# Nanobody loops on a fungal peptidyl-tRNA hydrolase

The target is a peptidyl-tRNA hydrolase from Fungi, an enzyme that frees tRNA from stalled peptide chains. The binder is a nanobody, a single antibody domain that usually grips its target through three loops, CDR1, CDR2 and CDR3.

Target sequence: MQLDLDLAGYSALAAISLSIGFIAARLLNERSFTKPANDGIYSVTEDCKLVLVVRMDLKMGPGKIAAQCSHATLGCYRAMRSRNPVLLNHWERTGQTKVALRCPNEDELIALQKEAQRLNICVQTIRDAGRTQITAGSRTVLGILGPTRLVNQVTGMLRLL

Starting nanobody: QVQLQESGGGLVQAGESLRLSCAASGGSISNYAMGWFRQAPGKEREFVASINRFGTPTYAMDFVKGRFTISRDNSKNTLYLQMNSLKPEDTAVYYCAAMRKIDDTKKASSYDYWGQGTQVTVSS

Predicted structure:
């Protein structure tokens, strides 16, 4: 009887199935993305920007803000590279426009994240590792990368940092 | 320029409910954060509740949460405050306000447009 091979086969399939399920759930819950057949093609010529929304109630110093915004930039870049590389290349080639905005508290940051997800815009939440005065795992910066038109629907009412 | 007009105030008994309305004109409120403030005689204007353009509310301290509900209907260009289980300490002039750029929603100074207020009086 090849019980060990059968169990190994079932274990591998279970692990693959669970991994696929976790990846799918994370994509649906953590990042709103859709493969829009037409939006991807038409978006290649549309102005794009990265918005970095910084939580002001955490009282982060300038160096911390810079580091957290850098994490958000890389996070959005990596996510967009797999989601919509054509749009990412367009943003990158047209100057990698970035705007830093401020947000008064965590509730507003979460609301912005949810709206970006609803609009299927690339959004990345940066959490602090707990190496500073702020609580470990705190949401610090929200990165939103996409067409300026859609990004402005989410963040257009925020003030510049 | 948005103009705001409150209505629905009045005299009620403790334990009763009122629903305040704030009708906006001269522009759509769909892109604004909206808020309710109140001012009792001899006191400073205090934050009651706000609602962002996505419909997410924020309430003043726990003593209003659960009794008051802020909502908005962008199709009617109107903001609401449902006030349940009213108490005499809720007696105040209630003001509707709108914020063009998002800032601290609990600070009155963050709001650009204000209504004239509606009186709510709760007798014991």
């Amino acid at each position: 009887m090849q019980l060990d091979l059968d169990l190994a086969g079932y274990s591998a399939l279970a692990a693959i199935s669970l991994s696929i399920g976790f990846i799918a759930a994370r994509l649906l819950n953590e990042r709103s993305f859709t493969k829009p057949a037409n939006d991807g093609i038409y978006s290649v010529t549309e102005d794009c920007k990265l918005v970095l929304v910084v939580r002001m109630d955490l009282k982060m110093g300038p160096g911390k803000i810079a580091a957290q915004c850098s994490h958000a930039t890389l996070g959005c870049y990596r996510a967009m590279r797999s989601r919509n590389p054509v749009l990412l290349n367009h943003w990158e080639r047209t100057g990698q426009t970035k705007v830093a905005l401020r947000c008064p508290n965590e509730d507003e940051l979460i609301a912005l994240q949810k709206e970006a997800q609803r609009l299927n815009i690339c959004v990345q939440t940066i959490r602090d590792a707990g190496r500073t005065q702020i609580t470990a795992g705190s949401r610090t910066v929200l990165g939103i990368l996409g067409p300026t038109r859609l990004v402005n629907q989410v963040t257009g009412m925020l003030r510049l940092l | 320029q948005v103009q705001l007009q409150e209505s629905g105030g009045g005299l009620v008994q403790a334990g009763e409910s009122l629903r305040l309305s704030c009708a906006a004109s001269g522009g759509s409120i769909s892109n604004y954060a909206m808020g309710w403030f109140r001012q009792a005689p001899g006191k400073e204007r205090e934050f009651v509740a706000s609602i962002n353009r996505f419909g997410t509310p924020t309430y003043a301290m726990d003593f209003v949460k659960g009794r008051f509900t802020i909502s908005r209907d962008n199709s009617k260009n109107t903001l609401y405050l449902q006030m349940n289980s009213l108490k005499p300490e809720d007696t105040a002039v209630y003001y509707c306000a709108a914020m063009r750029k998002i800032d601290d929603t609990k600070k009155a100074s963050s709001y650009d447009y204000w209504g004239q207020g509606t009186q709510v009086t709760v007798s014991s």

Residues are numbered sequentially along each chain shown. The structures and the outcomes here are both computed, reflecting how good the interface is predicted to be, and no experiment stands behind them.

## The starting design and how it sits

The modelled nanobody leans on the target with CDR2 and CDR3. In CDR2, the side chain of R53 hydrogen-bonds to the backbone of the target's Q153 and V154 and rests against its M157. Next to it, F54 lies against the target's A111, L112, E115 and V154, a mostly greasy patch.

In CDR3, the side chain of K101 hydrogen-bonds to the backbone of the target's G156 and touches M157 and R159. I102 pairs backbone to backbone with M157 and also covers L158, while D103 forms a salt bridge with the target's R159. CDR1 contributes little. Each step below changes the best design so far, and a mutation is kept only if the result ranks better.

## F to E at position 54, D to G at position 104

What happens when the CDR2 ring at position 54 becomes an acid, while D104 in CDR3 is cut down to glycine? Predicted affinity decreases, and the starting design remains the best design so far. F54 had covered the target's A111, L112, E115 and V154, whereas D104 only grazed P104. With both mutations the model settles on no dependable placement, so no new contacts can be read. A charged side chain is probably a poor replacement for a greasy ring here, though the pair is not tested separately.

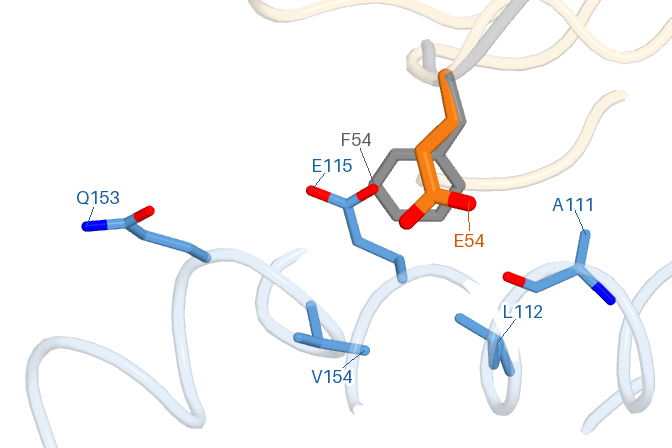
Close-up of F54E laid onto the earlier design's pose, with the old side chain in gray, the new one in orange and the target's A111, L112, E115, Q153 and V154 in blue. Throughout, dashed lines are the polar contacts of just the one model drawn; the text goes by what most predictions agree on, which may be fewer bonds.

## N to S at position 31, F to L at position 54

Can leucine, greasy but not aromatic, stand in for F54 while N31 in CDR1 shrinks to serine? This pair is predicted to impair binding, and the best design so far does not change. N31 had made only slight contact with the target's M157, so F54 had more to lose. Again the model gives no trustworthy pose. Leucine is smaller than phenylalanine and lacks its flat ring, which may leave the patch less well covered.

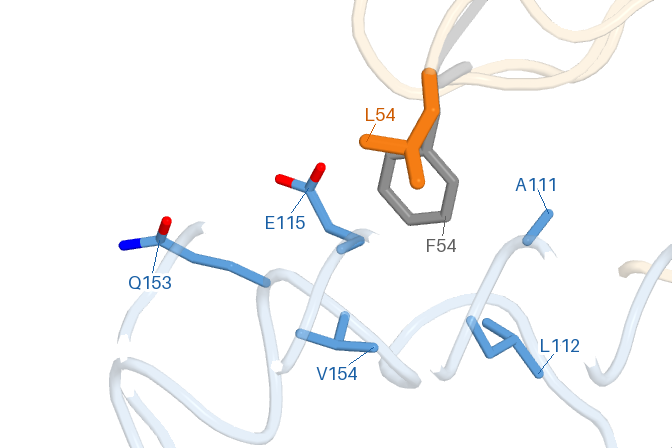
Close-up of F54L laid onto the earlier design's pose, with the target's A111, L112, E115, Q153 and V154.

## A to R at position 33, R to W at position 53

What if CDR1 gains a positive charge at position 33, and CDR2 trades its arginine at position 53 for a large aromatic? The modelled interaction gets much stronger, and this becomes the best design so far. A33 had no steady contact; R33 forms a salt bridge with the target's E108. W53 keeps the side-chain hydrogen bonds to the backbone of Q153 and V154, still touches M157, and adds L112 and V154. T56 now touches A111, while K101 loses its hold on G156 and M157. Opposite charges at 33 and more greasy surface at 53 both plausibly help, but their shares cannot be separated.

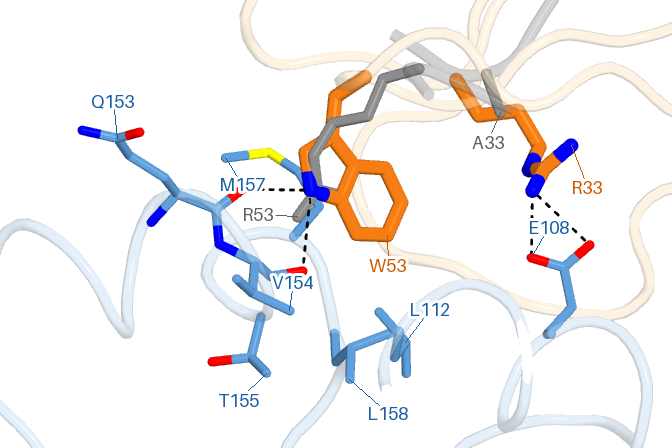
Close-up of R53W and A33R with the target's E108, L112, Q153, V154, T155, M157 and L158.

## R to N at position 33, W to V at position 53

Does the interface need the charge at 33 and the bulk at 53, or will neutral asparagine and small valine do? The variant ranks far worse, so R33 and W53 stay. The salt bridge to the target's E108 and the tryptophan's contacts with L112, V154 and M157 can no longer be relied on, because the model finds no convincing pose. Asparagine carries no charge to pair with E108, and valine offers much less surface; either loss could contribute.

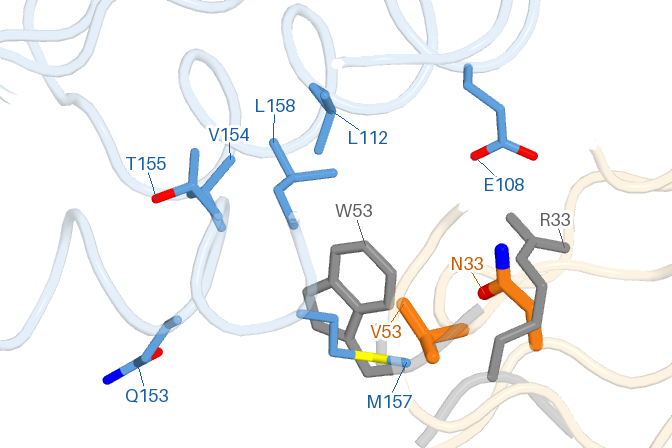
Close-up of W53V and R33N with the target's E108, L112, Q153, V154, T155, M157 and L158.

## T to S at position 58, I to M at position 102

Could a longer, more flexible greasy side chain at position 102 in CDR3 suit the target, alongside a small trim from T to S at position 58 in CDR2? Computed binding goes up, and both mutations carry forward into the new best design so far. I102 had covered the target's P104, M157 and L158; M102 covers these and adds E108 and L112, keeping its backbone pairing with M157. K101 regains its hydrogen bond to the backbone of G156 and its contact with M157, while W53 gives up L112. T58 had only brushed E108, and S58 has no steady contact. The longer reach of methionine is a likely contributor, though the T58 change came with it.

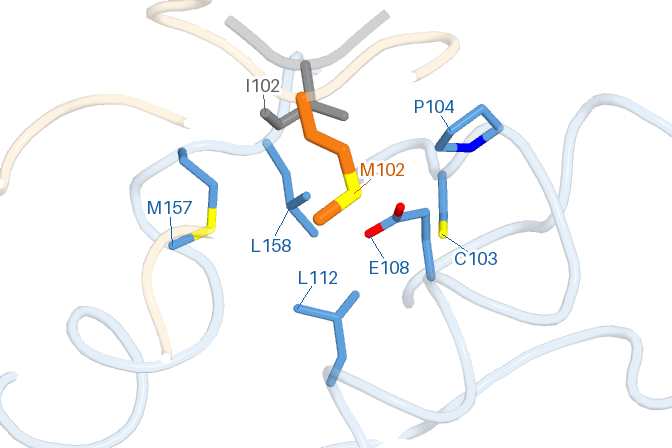
Close-up of I102M with the target's C103, P104, E108, L112, M157 and L158.

## R to L at position 33, F to H at position 54

What if position 33 becomes greasy and position 54 keeps a ring, but a smaller and more polar one? Binding is predicted to weaken, and the best design so far stands. L33 merely grazes the target's E108, where R33 had a salt bridge. H54 keeps E115 and V154 and gains a side-chain hydrogen bond to the backbone of V154, but loses L112 and M157. N52 picks up a hydrogen bond to E108, evidently not enough to compensate. Leucine cannot answer an acid's charge, and histidine is less greasy than phenylalanine.

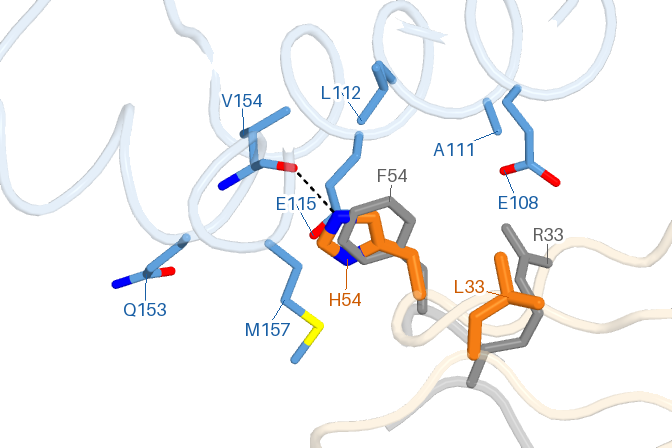
Close-up of F54H and R33L with the target's E108, A111, L112, E115, Q153, V154 and M157.

## N to R at position 52, D to W at position 103

Would a second positive charge near the target's E108, from position 52 in CDR2, and a tryptophan at position 103 in CDR3 add anything? The variant ranks about level, so neither mutation is carried forward. N52 had lightly touched A111; R52 forms a salt bridge with E108 and rests on A111. D103, by now only grazing P104, gives way to W103, which lies against R159. New contacts on paper bring no predicted gain, and the contacts do not show why.

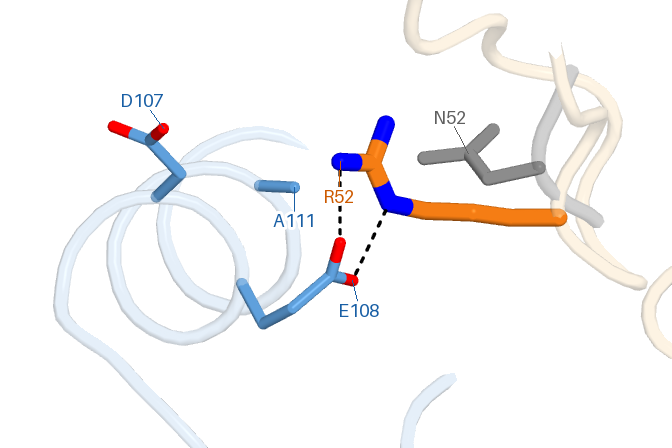
Close-up of N52R with the target's D107, E108 and A111.

## W to R at position 53, K to R at position 101

Can arginine return to position 53 now that its surroundings have changed, while K101 becomes a bulkier positive residue? Predicted affinity decreases sharply, and the best design so far keeps W53 and K101. W53 had been resting on the target's M157, and K101 had held the backbone of G156 while touching M157 and R159. No reliable pose emerges to show what replaces them. Keeping the positive charge at 101 is not enough to rescue the pair, and losing the greasy ring at 53 is a plausible part of the cost.

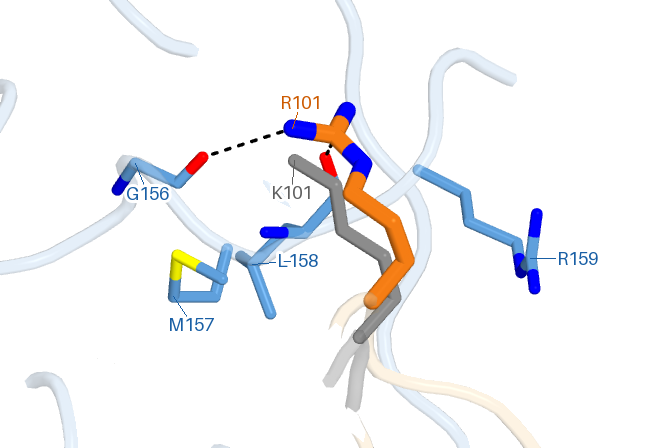
Close-up of K101R with the target's G156, M157, L158 and R159.

## R to K at position 100, T to P at position 105, S to T at position 110

What do three modest changes along CDR3 do together? This trio is predicted to improve binding and becomes the best design so far. Yet T105 had hydrogen-bonded to the target's E108, and P105 only grazes it. K100 touches M157 as lightly as R100 did, and position 110 has no steady contact before or after. The contacts do not explain the gain; proline may stiffen the loop, but that is a guess.

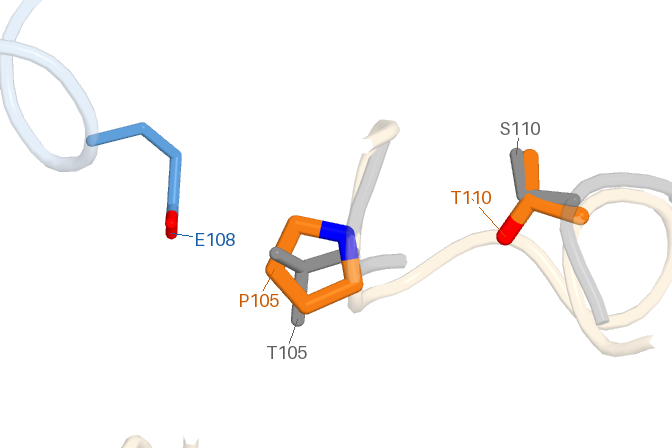
Close-up of T105P and S110T with the target's E108.

## F to L at position 54, D to P at position 104

Does leucine fare differently at position 54 in this improved setting, with proline placed at 104 in CDR3? The modelled interaction gets much weaker, and both mutations are dropped. L54 still covers the target's A111, L112 and E115 but loses V154 and M157. P104 touches the target's P104 as faintly as D104 did. Elsewhere K101 loses G156 and M157, and M102 loses P104, while N31, N52 and T56 gain contacts with M157, E108 and D107. The smaller side chain at 54 probably covers less, but proline could also have disturbed CDR3.

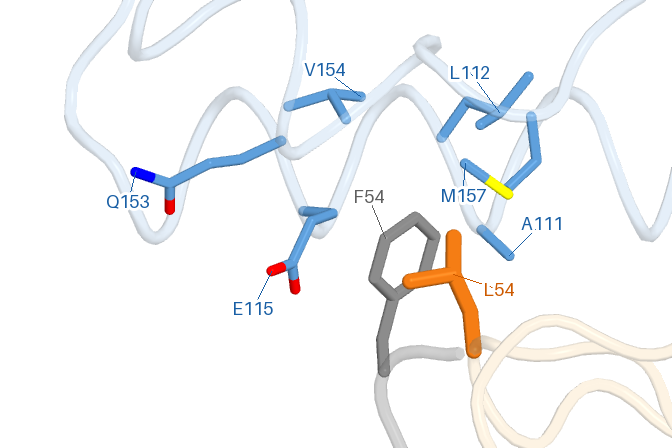
Close-up of F54L with the target's A111, L112, E115, Q153, V154 and M157.

## N to S at position 52, F to M at position 54

If leucine is short, might long, flexible methionine fill position 54, with N52 beside it reduced to serine? Computed binding goes down by a wide margin, and F54 and N52 remain. F54 had covered A111, L112, E115, V154 and M157 on the target; N52 had only brushed A111. The model offers no dependable pose for the pair. Methionine is greasy but not aromatic, so the flat ring itself may matter.

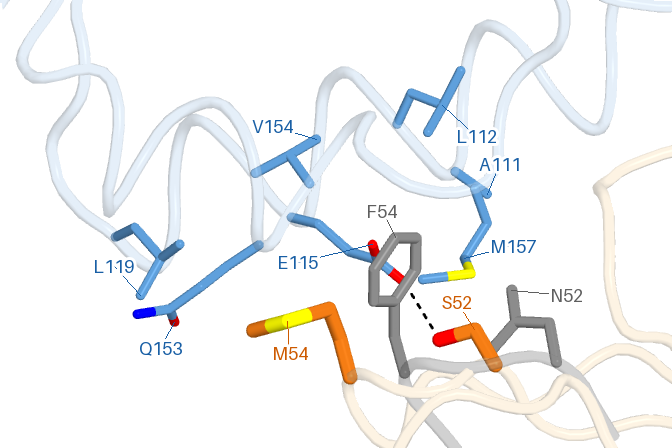
Close-up of F54M and N52S with the target's A111, L112, E115, L119, Q153, V154 and M157.

## W to N at position 53, K to Y at position 101

What if the ring at 53 is swapped for a small polar group, and the charge at 101 for a ring? The result ranks far worse, leaving the best design so far intact. N53 barely reaches the target's M157, where W53 had rested. Y101 still lies against R159 but loses the backbone of G156 and contact with M157, and F54 also loses M157. Asparagine is probably too small and polar to cover M157, while tyrosine lacks lysine's charge.

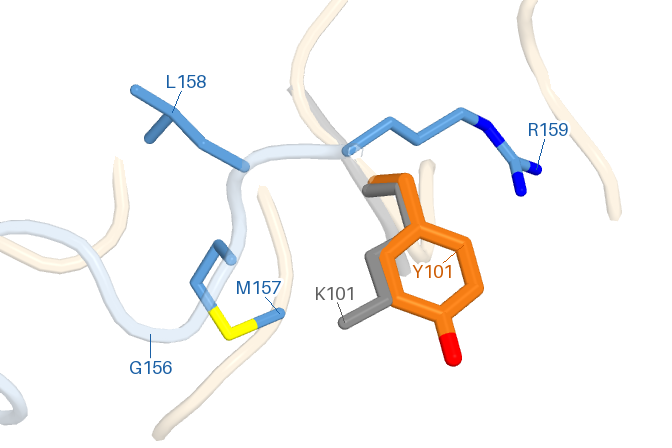
Close-up of K101Y with the target's G156, M157, L158 and R159.

## D to V at position 104, P to A at position 105

How does CDR3 respond when an acid at 104 turns greasy and the proline at 105 becomes alanine? Binding is predicted to improve, and V104 and A105 join the best design so far. The contacts hardly move: position 104 still grazes the target's P104, and position 105 still grazes E108. They do not explain the gain, nor show which mutation matters.

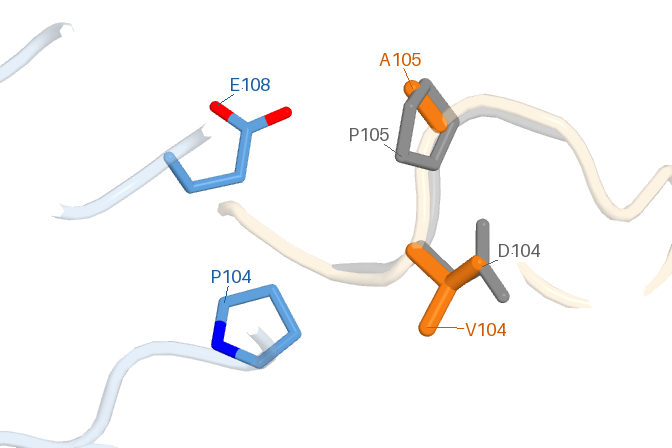
Close-up of P105A and D104V with the target's P104 and E108.

## F to K at position 54, M to L at position 102

Would a positive charge at 54, near the target's E115, work alongside leucine at 102? Predicted affinity decreases greatly, and F54 and M102 stay. F54 had covered L112, E115, V154 and M157, while M102 had covered P104, E108, L112 and L158 and paired with the backbone of M157. No trustworthy pose remains. Lysine might attract E115, but it is a poor match for the greasy residues around it; leucine's part is unresolved.

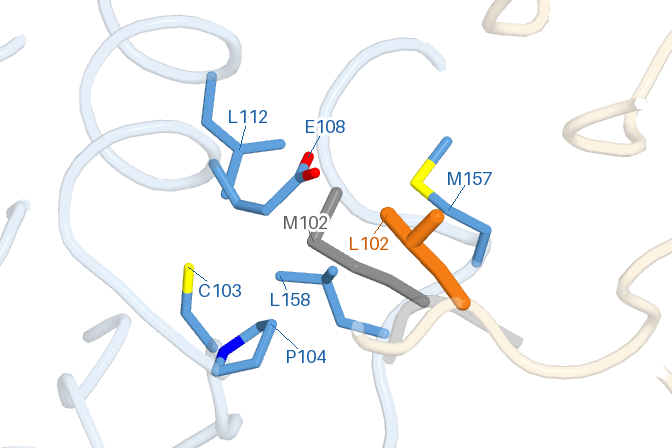
Close-up of M102L laid onto the earlier design's pose, with the target's C103, P104, E108, L112, M157 and L158.

## R to A at position 33, M to N at position 99, V to D at position 104

What becomes of the interface when position 33 loses its charge, position 99 in CDR3 turns polar, and position 104 returns to an acid? The trio is predicted to impair binding badly, so none of it is kept. A33 has no steady contact in place of the salt bridge with the target's E108. Position 99 has none before or after, and D104 grazes P104 just as V104 did. N52 gains a hydrogen bond to E108, F54 gains A111 and M102 gains M157, without making up the difference. Losing the charge pair is the clearest change, but the other two mutations may share the cost.

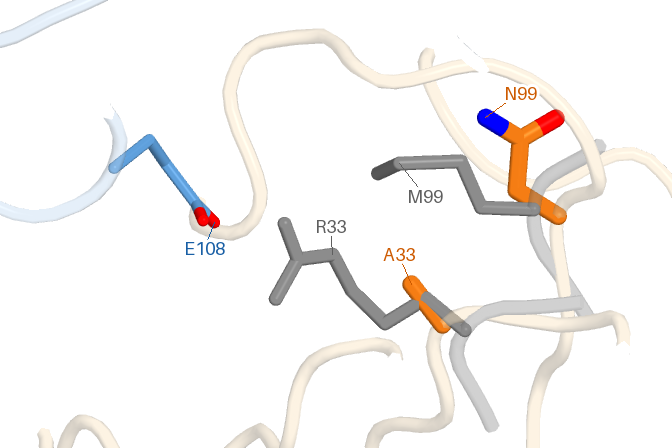
Close-up of R33A and M99N with the target's E108.

## The best design overall

The best design overall is the one that gained V104 and A105, and it ranks far better than the start. It also carries R33, W53, S58, K100, M102 and T110.

Final nanobody: QVQLQESGGGLVQAGESLRLSCAASGGSISNYRMGWFRQAPGKEREFVASINWFGTPSYAMDFVKGRFTISRDNSKNTLYLQMNSLKPEDTAVYYCAAMKKMDVAKKASTYDYWGQGTQVTVSS

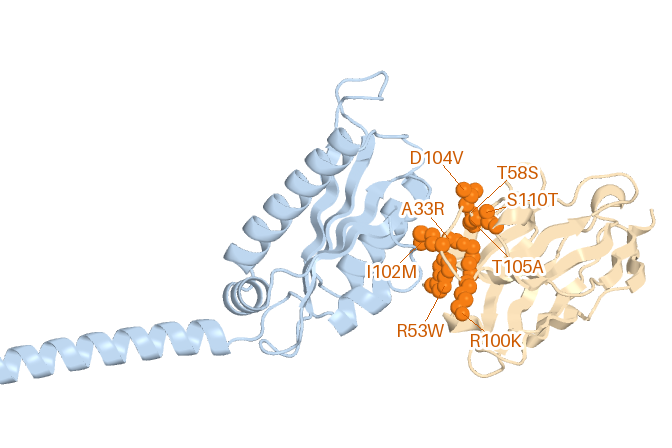
The whole final complex, with the target in pale blue, the binder in pale orange, and the side chains that differ from the start as orange spheres.

## What this target wants from a binder

The predictions favor a large, greasy aromatic at position 54, set against the target's L112, E115, V154 and M157. Acid, lysine, histidine, leucine and methionine all rank worse there, although each arrived with another mutation. They also favor tryptophan at 53, against M157; valine, asparagine and a return to arginine each accompany a large predicted loss.

At position 33, the predictions favor a positive charge facing the target's E108. Asparagine, leucine and alanine all lose that pairing or any reliable view of it, always in company with other changes. More charge is not automatically better, since a second arginine near E108, at 52, comes with no net gain.

In CDR3, lysine at 101 reaches the backbone of G156, and both arginine and tyrosine fare badly there, though only alongside changes at 53. Methionine at 102 looks favorable for its reach across P104, E108, L112 and L158, with leucine untested on its own. At 104, valine is in the best design, while glycine and proline appear only in losing combinations; its light contacts leave the reason open.

The safest course the predictions suggest is to keep the aromatic pair at 53 and 54, the charge at 33 and the lysine at 101, and to explore the lightly touching CDR3 positions, preferably one mutation at a time.